# Fitting a nanobody to an HPr phosphocarrier protein

The target, an HPr family phosphocarrier protein from an unclassified Butyrivibrio, poses a mixed chemical problem. Its site combines exposed hydrophobic side chains on a helix, a polar strand and scattered charges, so a binder must cover the greasy surface without leaving polar groups short of partners. All structures and binding outcomes here are predictions from modeled target–binder complexes, not measurements.

Target sequence: MKIIDYVITDPEGVHALPAGGLVKLAQSFSSTITAKGNGQETDVKHVFGLVGLGVKCGQTLSITFAGEDEDQAADALYRYLKDNL

Starting nanobody: ELQLVESGGGLVQAGGSLTVSCAASGRTSNIKIEGWSRQAPGKERELVAGILRNGGTVYADSVKGRFTISRDNAKNTLYLQMNSLKPEDTAMYYCAAVLRRRRGGIWVLGPDYWGQGTQVTVSG

Predicted starting complex, target first:
């Protein structure tokens, strides 16, 4: 199991375009990928749940990875977050 | 049981407008977010717009300024007003809802509920 904590830097928070890209990237991995924010959790592979967390600029998005490819998934999603959120 | 039924799709000329609707029935009190996705032939389903229970909205960049999502809580109906339509907006439009439930001291969002879709075709 891998866990990353990422502070969102995009002024609009986790909004549609970067959320869609994160979801698409997450769907390429077989691991279970769960995001937490604002006292809520959701499956990252579903865009409405991810956007529904309502994580804003300056707030932490916590992501848990569990599965055979969890290391690769965590690395990929962290880089995506740095580059886009 | 939550059920979502879309309506209002049709054929419209480029530059035109169309409103699609989604009626929700059943267990609607736990909905946290609602929205619209679309899927064109040969493409992946993509988020178009979403609205939180508290009124916050999100839009895909490709539709910002042209589409407006809204909700009538009294009617349990979600709307998508589509203006300045383009041929690339042609797709099956799906209504979605995400429930929220309590589990072990934490709120869990999901599962997603989807309607059967309504076709929007933009010619021209």
């Amino acid at each position: 199991m891998k866990i990353i904590d990422y502070v969102i830097t995009d002024p609009e928070g986790v909004h549609a375009l970067p959320a869609g890209g994160l979801v698409k990237l997450a769907q390429s991995f077989s691991s279970t990928i769960t995001a937490k924010g604002n006292g809520q959790e959701t499956d990252v592979k579903h865009v409405f749940g991810l956007v529904g967390l309502g994580v804003k600029c300056g707030q932490t998005l916590s992501i848990t990875f569990a599965g055979e490819d969890e290391d690769q998934a965590a690395d990929a999603l962290y880089r995506y977050l740095k580059d886009n959120l | 049981e939550l059920q979502l039924v879309e309506s209002g799709g049709g054929l419209v000329q480029a530059g035109g407008s169309l409103t699609v609707s989604c009626a929700a029935s059943g267990r609607t009190s736990n909905i946290k977010i609602e929205g619209w996705s679309r899927q064109a032939p040969g493409k992946e389903r993509e988020l178009v717009a979403g609205i939180l229970r508290n009124g916050g909205t999100v839009y895909a960049d490709s539709v910002k300024g042209r589409f407006t999502i809204s909700r009538d809580n009294a009617k349990n109906t979600l709307y998508l007003q589509m203006n300045s339509l383009k041929p690339e907006d042609t797709a099956m439009y799906y209504c979605a809802a995400v429930l929220r439930r309590r589990r072990g001291g934490i709120w869990v969002l999901g599962p997603d509920y989807w309607g059967q879709g309504t076709q929007v075709t933009v010619s021209g």

Numbering is sequential along each chain, with no antibody scheme. At the start, binder Ile33, Leu47, Ala96, Val98 and Trp114 surround target Phe48, while the CDR3 loop forms backbone hydrogen bonds with target Gly39 and Glu41. Every swap is in the binder, and each design is built on and compared with the running best.

## Gly35 to Arg

Swapping Gly35 to Arg is computed to be strongly unfavorable. This CDR1 glycine only grazes target Phe48, and with arginine the model finds no reliable binding arrangement. A long, charged side chain probably cannot fit beside the ring. The start remains the running best.

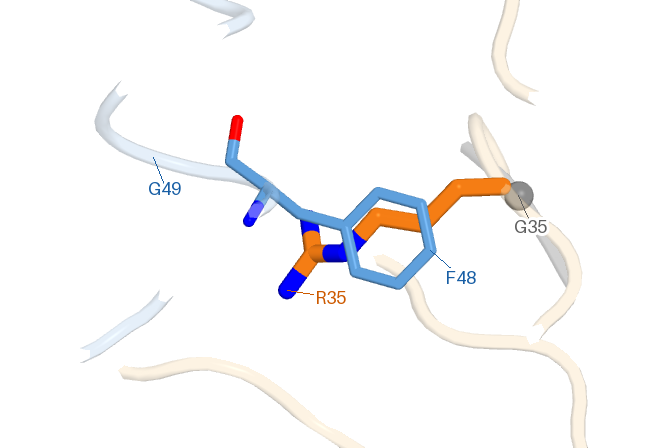
Gly35 to Arg is overlaid on the earlier pose near target Phe48 and Gly49, with the old residue gray, the new one orange and the target blue. Dashes in these pictures mark polar contacts in a single prediction; some don't hold up in repeat predictions, and the text doesn't count them.

## Gly35 to Leu and Val108 to Arg

With Gly35 to Leu and Val108 to Arg, predicted affinity is much lower. The original residues lie by target Phe48 and Glu41, respectively, and the variant cannot be placed with confidence. Crowding at position 35 is plausible even for a hydrophobic residue, though either swap could be responsible. Neither is kept.

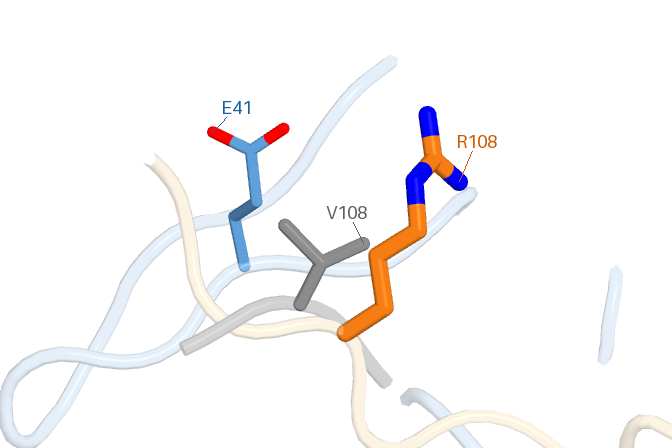
Val108 to Arg is overlaid on the earlier pose beside target Glu41.

## Ile33 to Val and Gly56 to Asp

Together, Ile33 to Val and Gly56 to Asp are predicted to stabilize the complex. In CDR1, the shorter valine keeps contact with target Phe48 and Gly52 but gives up Val51. In CDR2, aspartate forms a salt bridge with target Lys56, where glycine has no lasting partner. This design cannot separate the two effects, and both swaps carry forward.

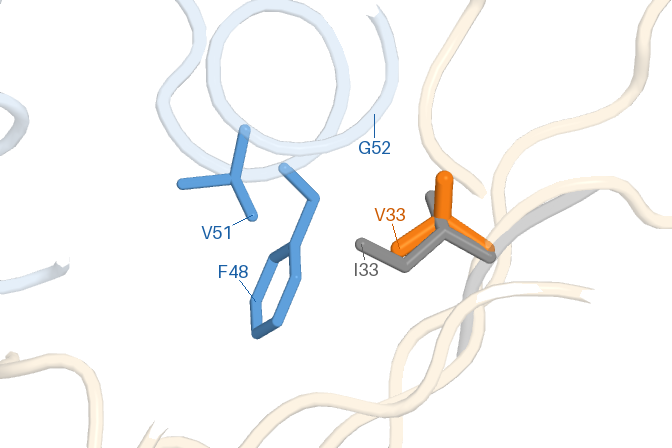
Ile33 to Val appears with target Phe48, Val51 and Gly52.

## Asp112 to Pro

Changing Asp112 to Pro raises predicted affinity and gives a new running best. This CDR3 residue still rests against target His46 but loses its hydrogen bond to it. Elsewhere, binder Lys32 gains a hydrogen bond to target Gln40, while binder Val58 and Leu109 lose contact with target Val51 and Gly49, respectively. Proline may help by restricting the loop's shape, but the contacts alone do not explain the gain.

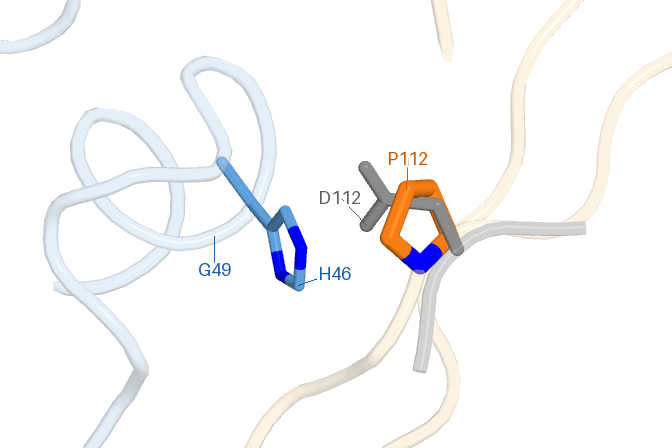
Asp112 to Pro is shown near target His46 and Gly49.

## Leu109 to Asn

The Leu109 to Asn design is far less likely to bind, by the model. Leucine in CDR3 lies against target Gln40, Gly52 and Leu53, while its backbone hydrogen-bonds to target Glu41 and Thr42. Asparagine yields no dependable complex. It is similar in size but polar, which suggests that this spot needs a nonpolar surface. Leucine stays.

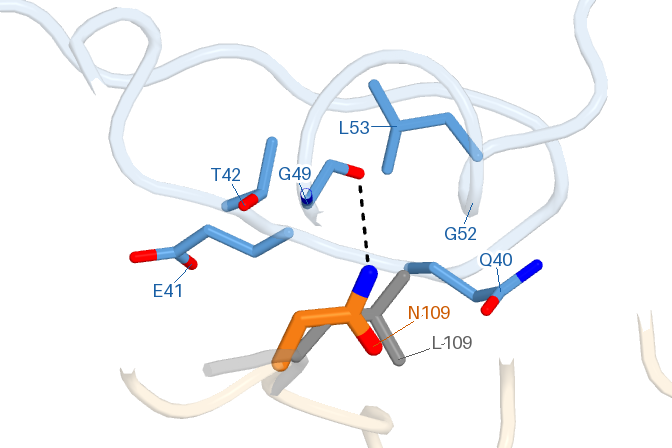
Leu109 to Asn is drawn among target Gln40, Glu41, Thr42, Gly49, Gly52 and Leu53.

## Trp107 to Gln

Swapping Trp107 to Gln is predicted to destabilize the complex, and it is dropped. Both residues touch target Gln40 and pair the CDR3 backbone with target Gly39 and Glu41, so the contacts leave the loss unexplained.

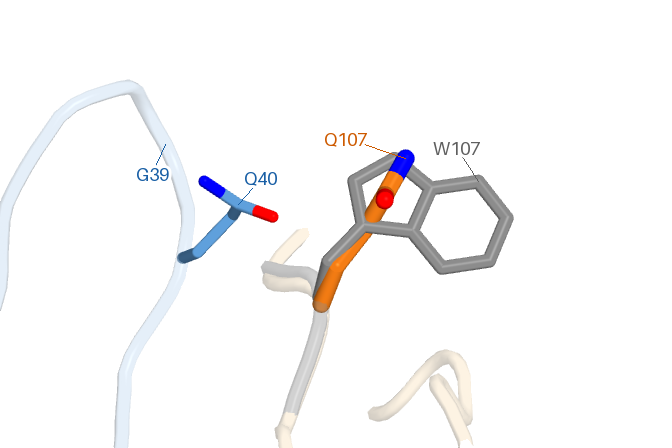
Trp107 to Gln appears beside target Gly39 and Gln40.

## Lys32 to Ala and Trp107 to Tyr

The combination of Lys32 to Ala and Trp107 to Tyr is computed to be favorable and becomes the running best. Alanine gives up the CDR1 hydrogen bond to target Gln40. Tyrosine keeps the backbone pairing but no longer leans on that glutamine. Binder Leu109 shifts its packing from target Gln40 and Leu53 to Thr42 and Gly49, and loses its hydrogen bond to Thr42. An aromatic ring at 107 may suit the loop, given the glutamine result, but neither swap can claim the gain alone.

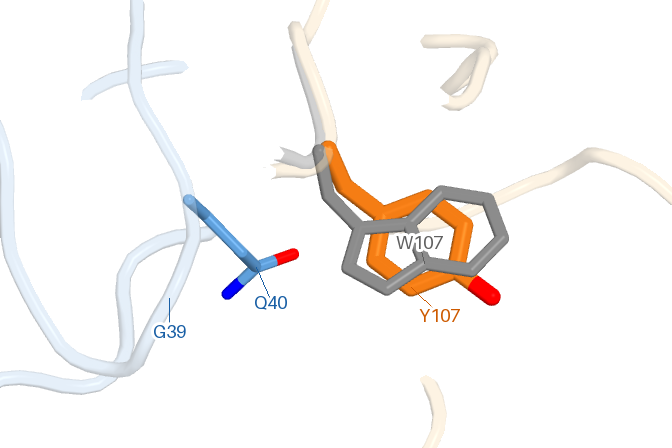
Trp107 to Tyr appears beside target Gly39 and Gln40.

## Leu109 to Phe

With Leu109 to Phe, predicted affinity is higher, and the swap carries forward. Phenylalanine retains the backbone bond to target Glu41 and the contacts with Thr42, Gly49 and Gly52, while also reaching Gln40 and Leu53. Binder Val58 regains target Val51. The target's glycines have no side chains, so they probably leave a shallow patch that a broad, flat ring covers well.

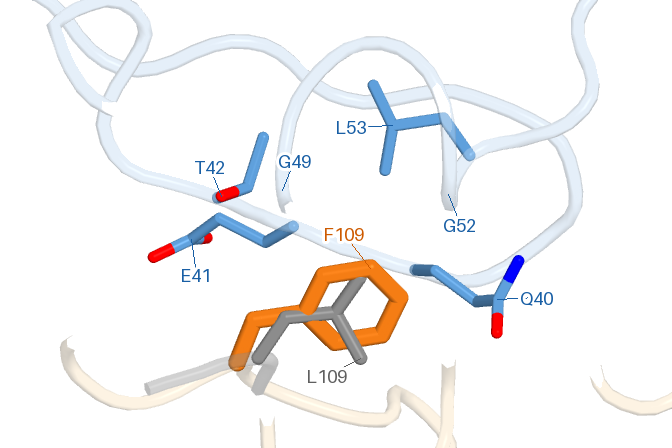
Leu109 to Phe is drawn among target Gln40, Glu41, Thr42, Gly49, Gly52 and Leu53.

## Gly35 to Lys and Pro112 to Ala

Pairing Gly35 to Lys with Pro112 to Ala is predicted to destabilize the complex severely, and neither is kept. Glycine sits near target Phe48 and proline against His46, whereas the variant has no trustworthy pose. Lysine likely repeats arginine's problem of bulk and charge, although losing proline may contribute.

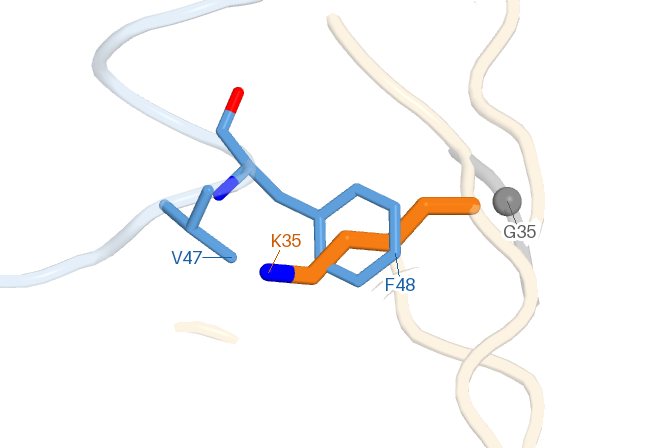
Gly35 to Lys is overlaid on the earlier pose near target Val47 and Phe48.

## Ile106 to Tyr and Phe109 to Ser

With Ile106 to Tyr and Phe109 to Ser, the nanobody is much less likely to bind, by the model. Isoleucine contacts target Gly39 and Glu41, but tyrosine finds no steady partner. Serine loses phenylalanine's contacts, including the backbone bond, and meets target Val51 as the binder shifts position. Removing the ring may unseat CDR3, though the effects are not separated. The running best stands.

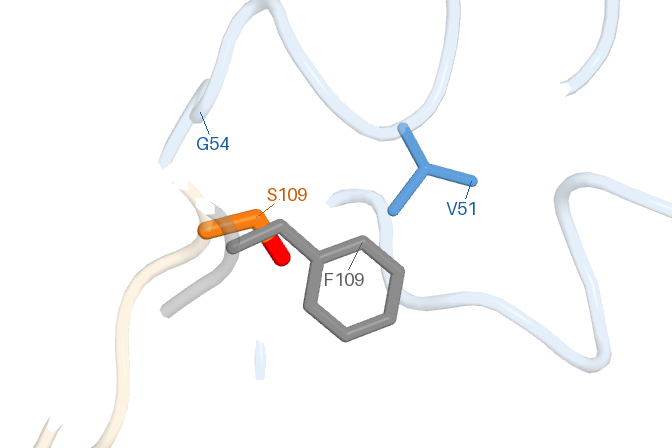
Phe109 to Ser is shown near target Val51 and Gly54, with the old binder overlaid on the new pose.

## Leu52 to Asn and Pro112 to Ser

Swapping Leu52 to Asn and Pro112 to Ser lowers predicted affinity, so both are dropped. In CDR2, asparagine keeps leucine's contact with target Gly52 and adds a hydrogen bond to its backbone. Serine loses proline's contact with target His46 and merely brushes Phe48. The new bond may not repay that loss, or the cost of stripping water from an amide.

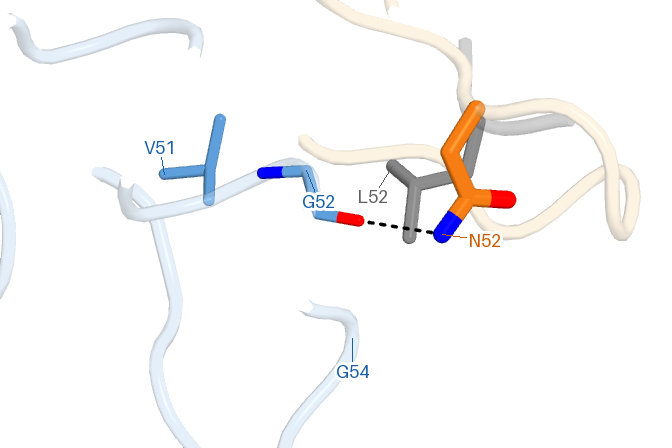
Binder Leu52 to Asn appears with target Val51, Gly52 and Gly54.

## Gly35 to Tyr and Gly50 to Trp

Gly35 to Tyr together with Gly50 to Trp is computed to be highly unfavorable. Both glycines, in CDR1 and CDR2, lightly touch target Phe48, and no convincing complex emerges with the aromatic pair. The added rings probably occupy space that the target's own ring needs. Both glycines stay.

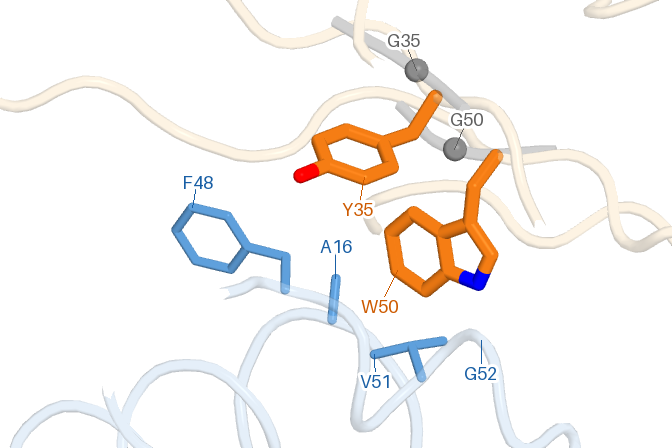
Gly50 to Trp and Gly35 to Tyr are drawn with target Ala16, Phe48, Val51 and Gly52.

## Tyr59 to Val and Val108 to Lys

Tyr59 to Val with Val108 to Lys leaves predicted affinity about the same, and neither is adopted. Binder position 59 still only skims target Ala16. Lysine, like valine, lies against target Glu41, with no salt bridge despite the opposite charges. New contacts from binder Leu47 to target Ala16 and binder Tyr107 to target Gln40 bring no evident net benefit.

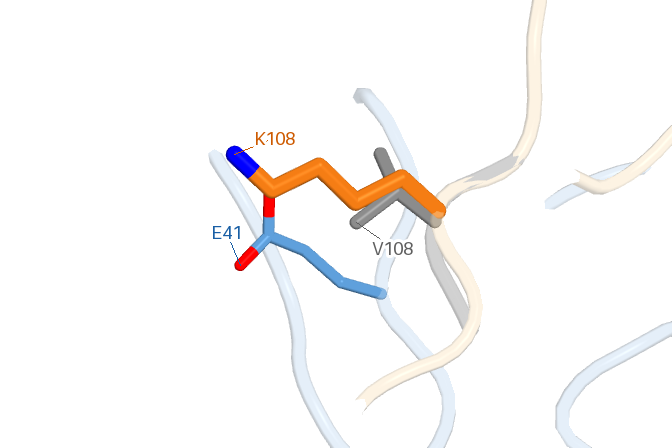
Val108 to Lys is shown beside target Glu41.

## Asp56 to Gln

Changing Asp56 to Gln is computed to be roughly neutral, so aspartate stays. The salt bridge gives way to glancing contacts with target Gly54 and Lys56. Water may compete well enough for these charges that pairing them adds little.

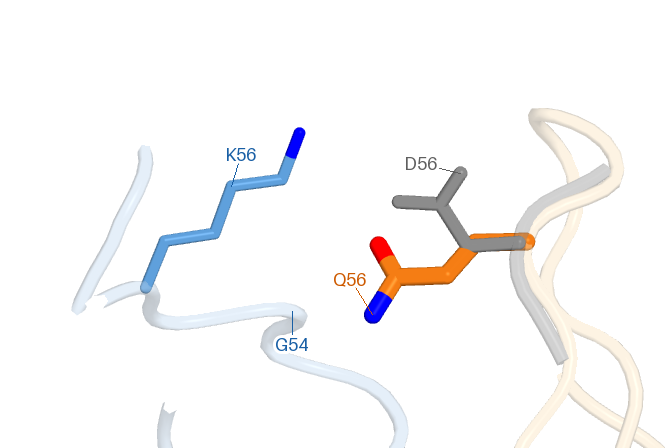
Binder Asp56 to Gln appears near target Gly54 and Lys56.

## Asp56 to Gly

Returning Asp56 to Gly leaves the design about as likely to bind, by the model, and the running best is unchanged. Glycine loses the bridge to target Lys56 and makes no steady contact in its place. This suggests that Ile33 to Val supplies the earlier paired gain, although the surrounding sequence now differs.

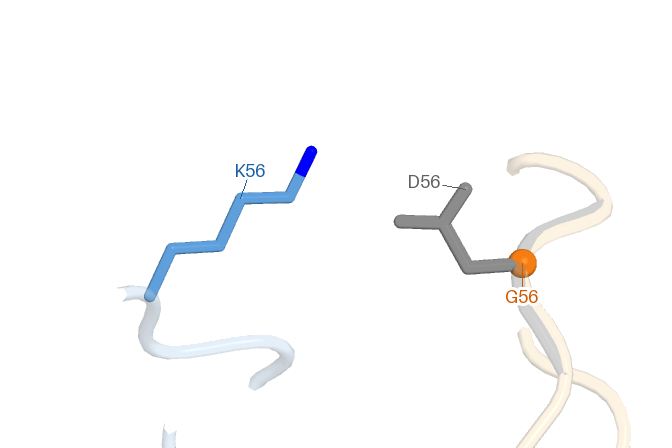
Binder Asp56 to Gly appears near target Lys56.

## Phe109 to Thr

The Phe109 to Thr swap is predicted to destabilize the complex and is not kept. Threonine retains target Gln40 and the backbone pairing, and adds hydrogen bonds to target Thr42 and the Glu41 backbone. Binder Leu47 and Tyr107 also pick up target Ala16 and Gln40, respectively. However, packing against target Thr42, Gly49, Gly52 and Leu53 disappears, and that coverage seems to matter more than the extra polar bonds.

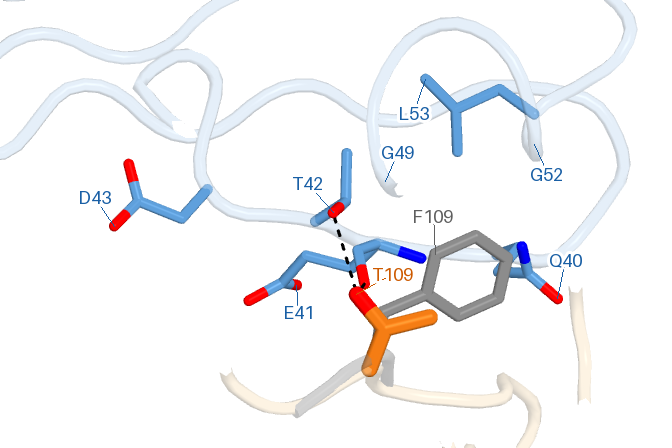
Phe109 to Thr is drawn among target Gln40, Glu41, Thr42, Asp43, Gly49, Gly52 and Leu53.

## The final design

The best design overall carries Lys32 to Ala, Ile33 to Val, Gly56 to Asp, Trp107 to Tyr, Leu109 to Phe and Asp112 to Pro. Its predicted affinity is much higher than the start's, and its interface is modeled with confidence.

Final nanobody: ELQLVESGGGLVQAGGSLTVSCAASGRTSNIAVEGWSRQAPGKERELVAGILRNGDTVYADSVKGRFTISRDNAKNTLYLQMNSLKPEDTAMYYCAAVLRRRRGGIYVFGPPYWGQGTQVTVSG

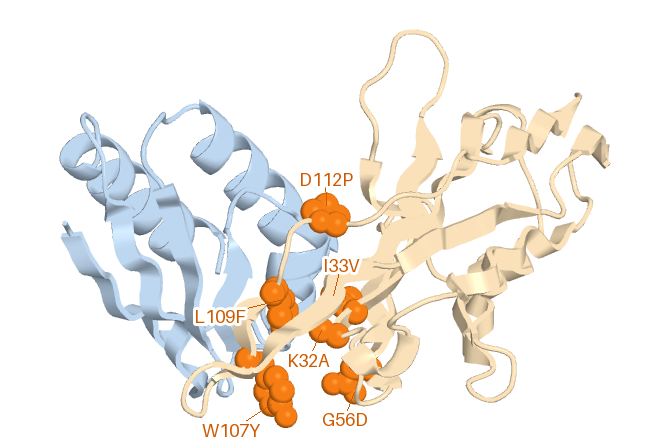
The final complex shows the target in pale blue and the binder in pale orange, with side chains that differ from the start as orange spheres.

## What this target wants

The predictions favor a hydrophobic cradle for target Phe48, built from binder Val33, Leu47, Ala96, Val98 and Trp114, with Gly35 and Gly50 apparently leaving room for the ring. In CDR3, they favor backbone pairing with target Gly39 and Glu41, an aromatic residue at 107, phenylalanine at 109 spanning the target's strand and helix, and proline at 112 against target His46.

Binder Lys64 and Asp56 form salt bridges with target Glu12 and Lys56, but the first is untested and the second appears dispensable. By the model, the things to avoid are bulk at binder position 35 and possibly 50, small or polar side chains at 109, and hydrogen bonds gained at the expense of nonpolar packing.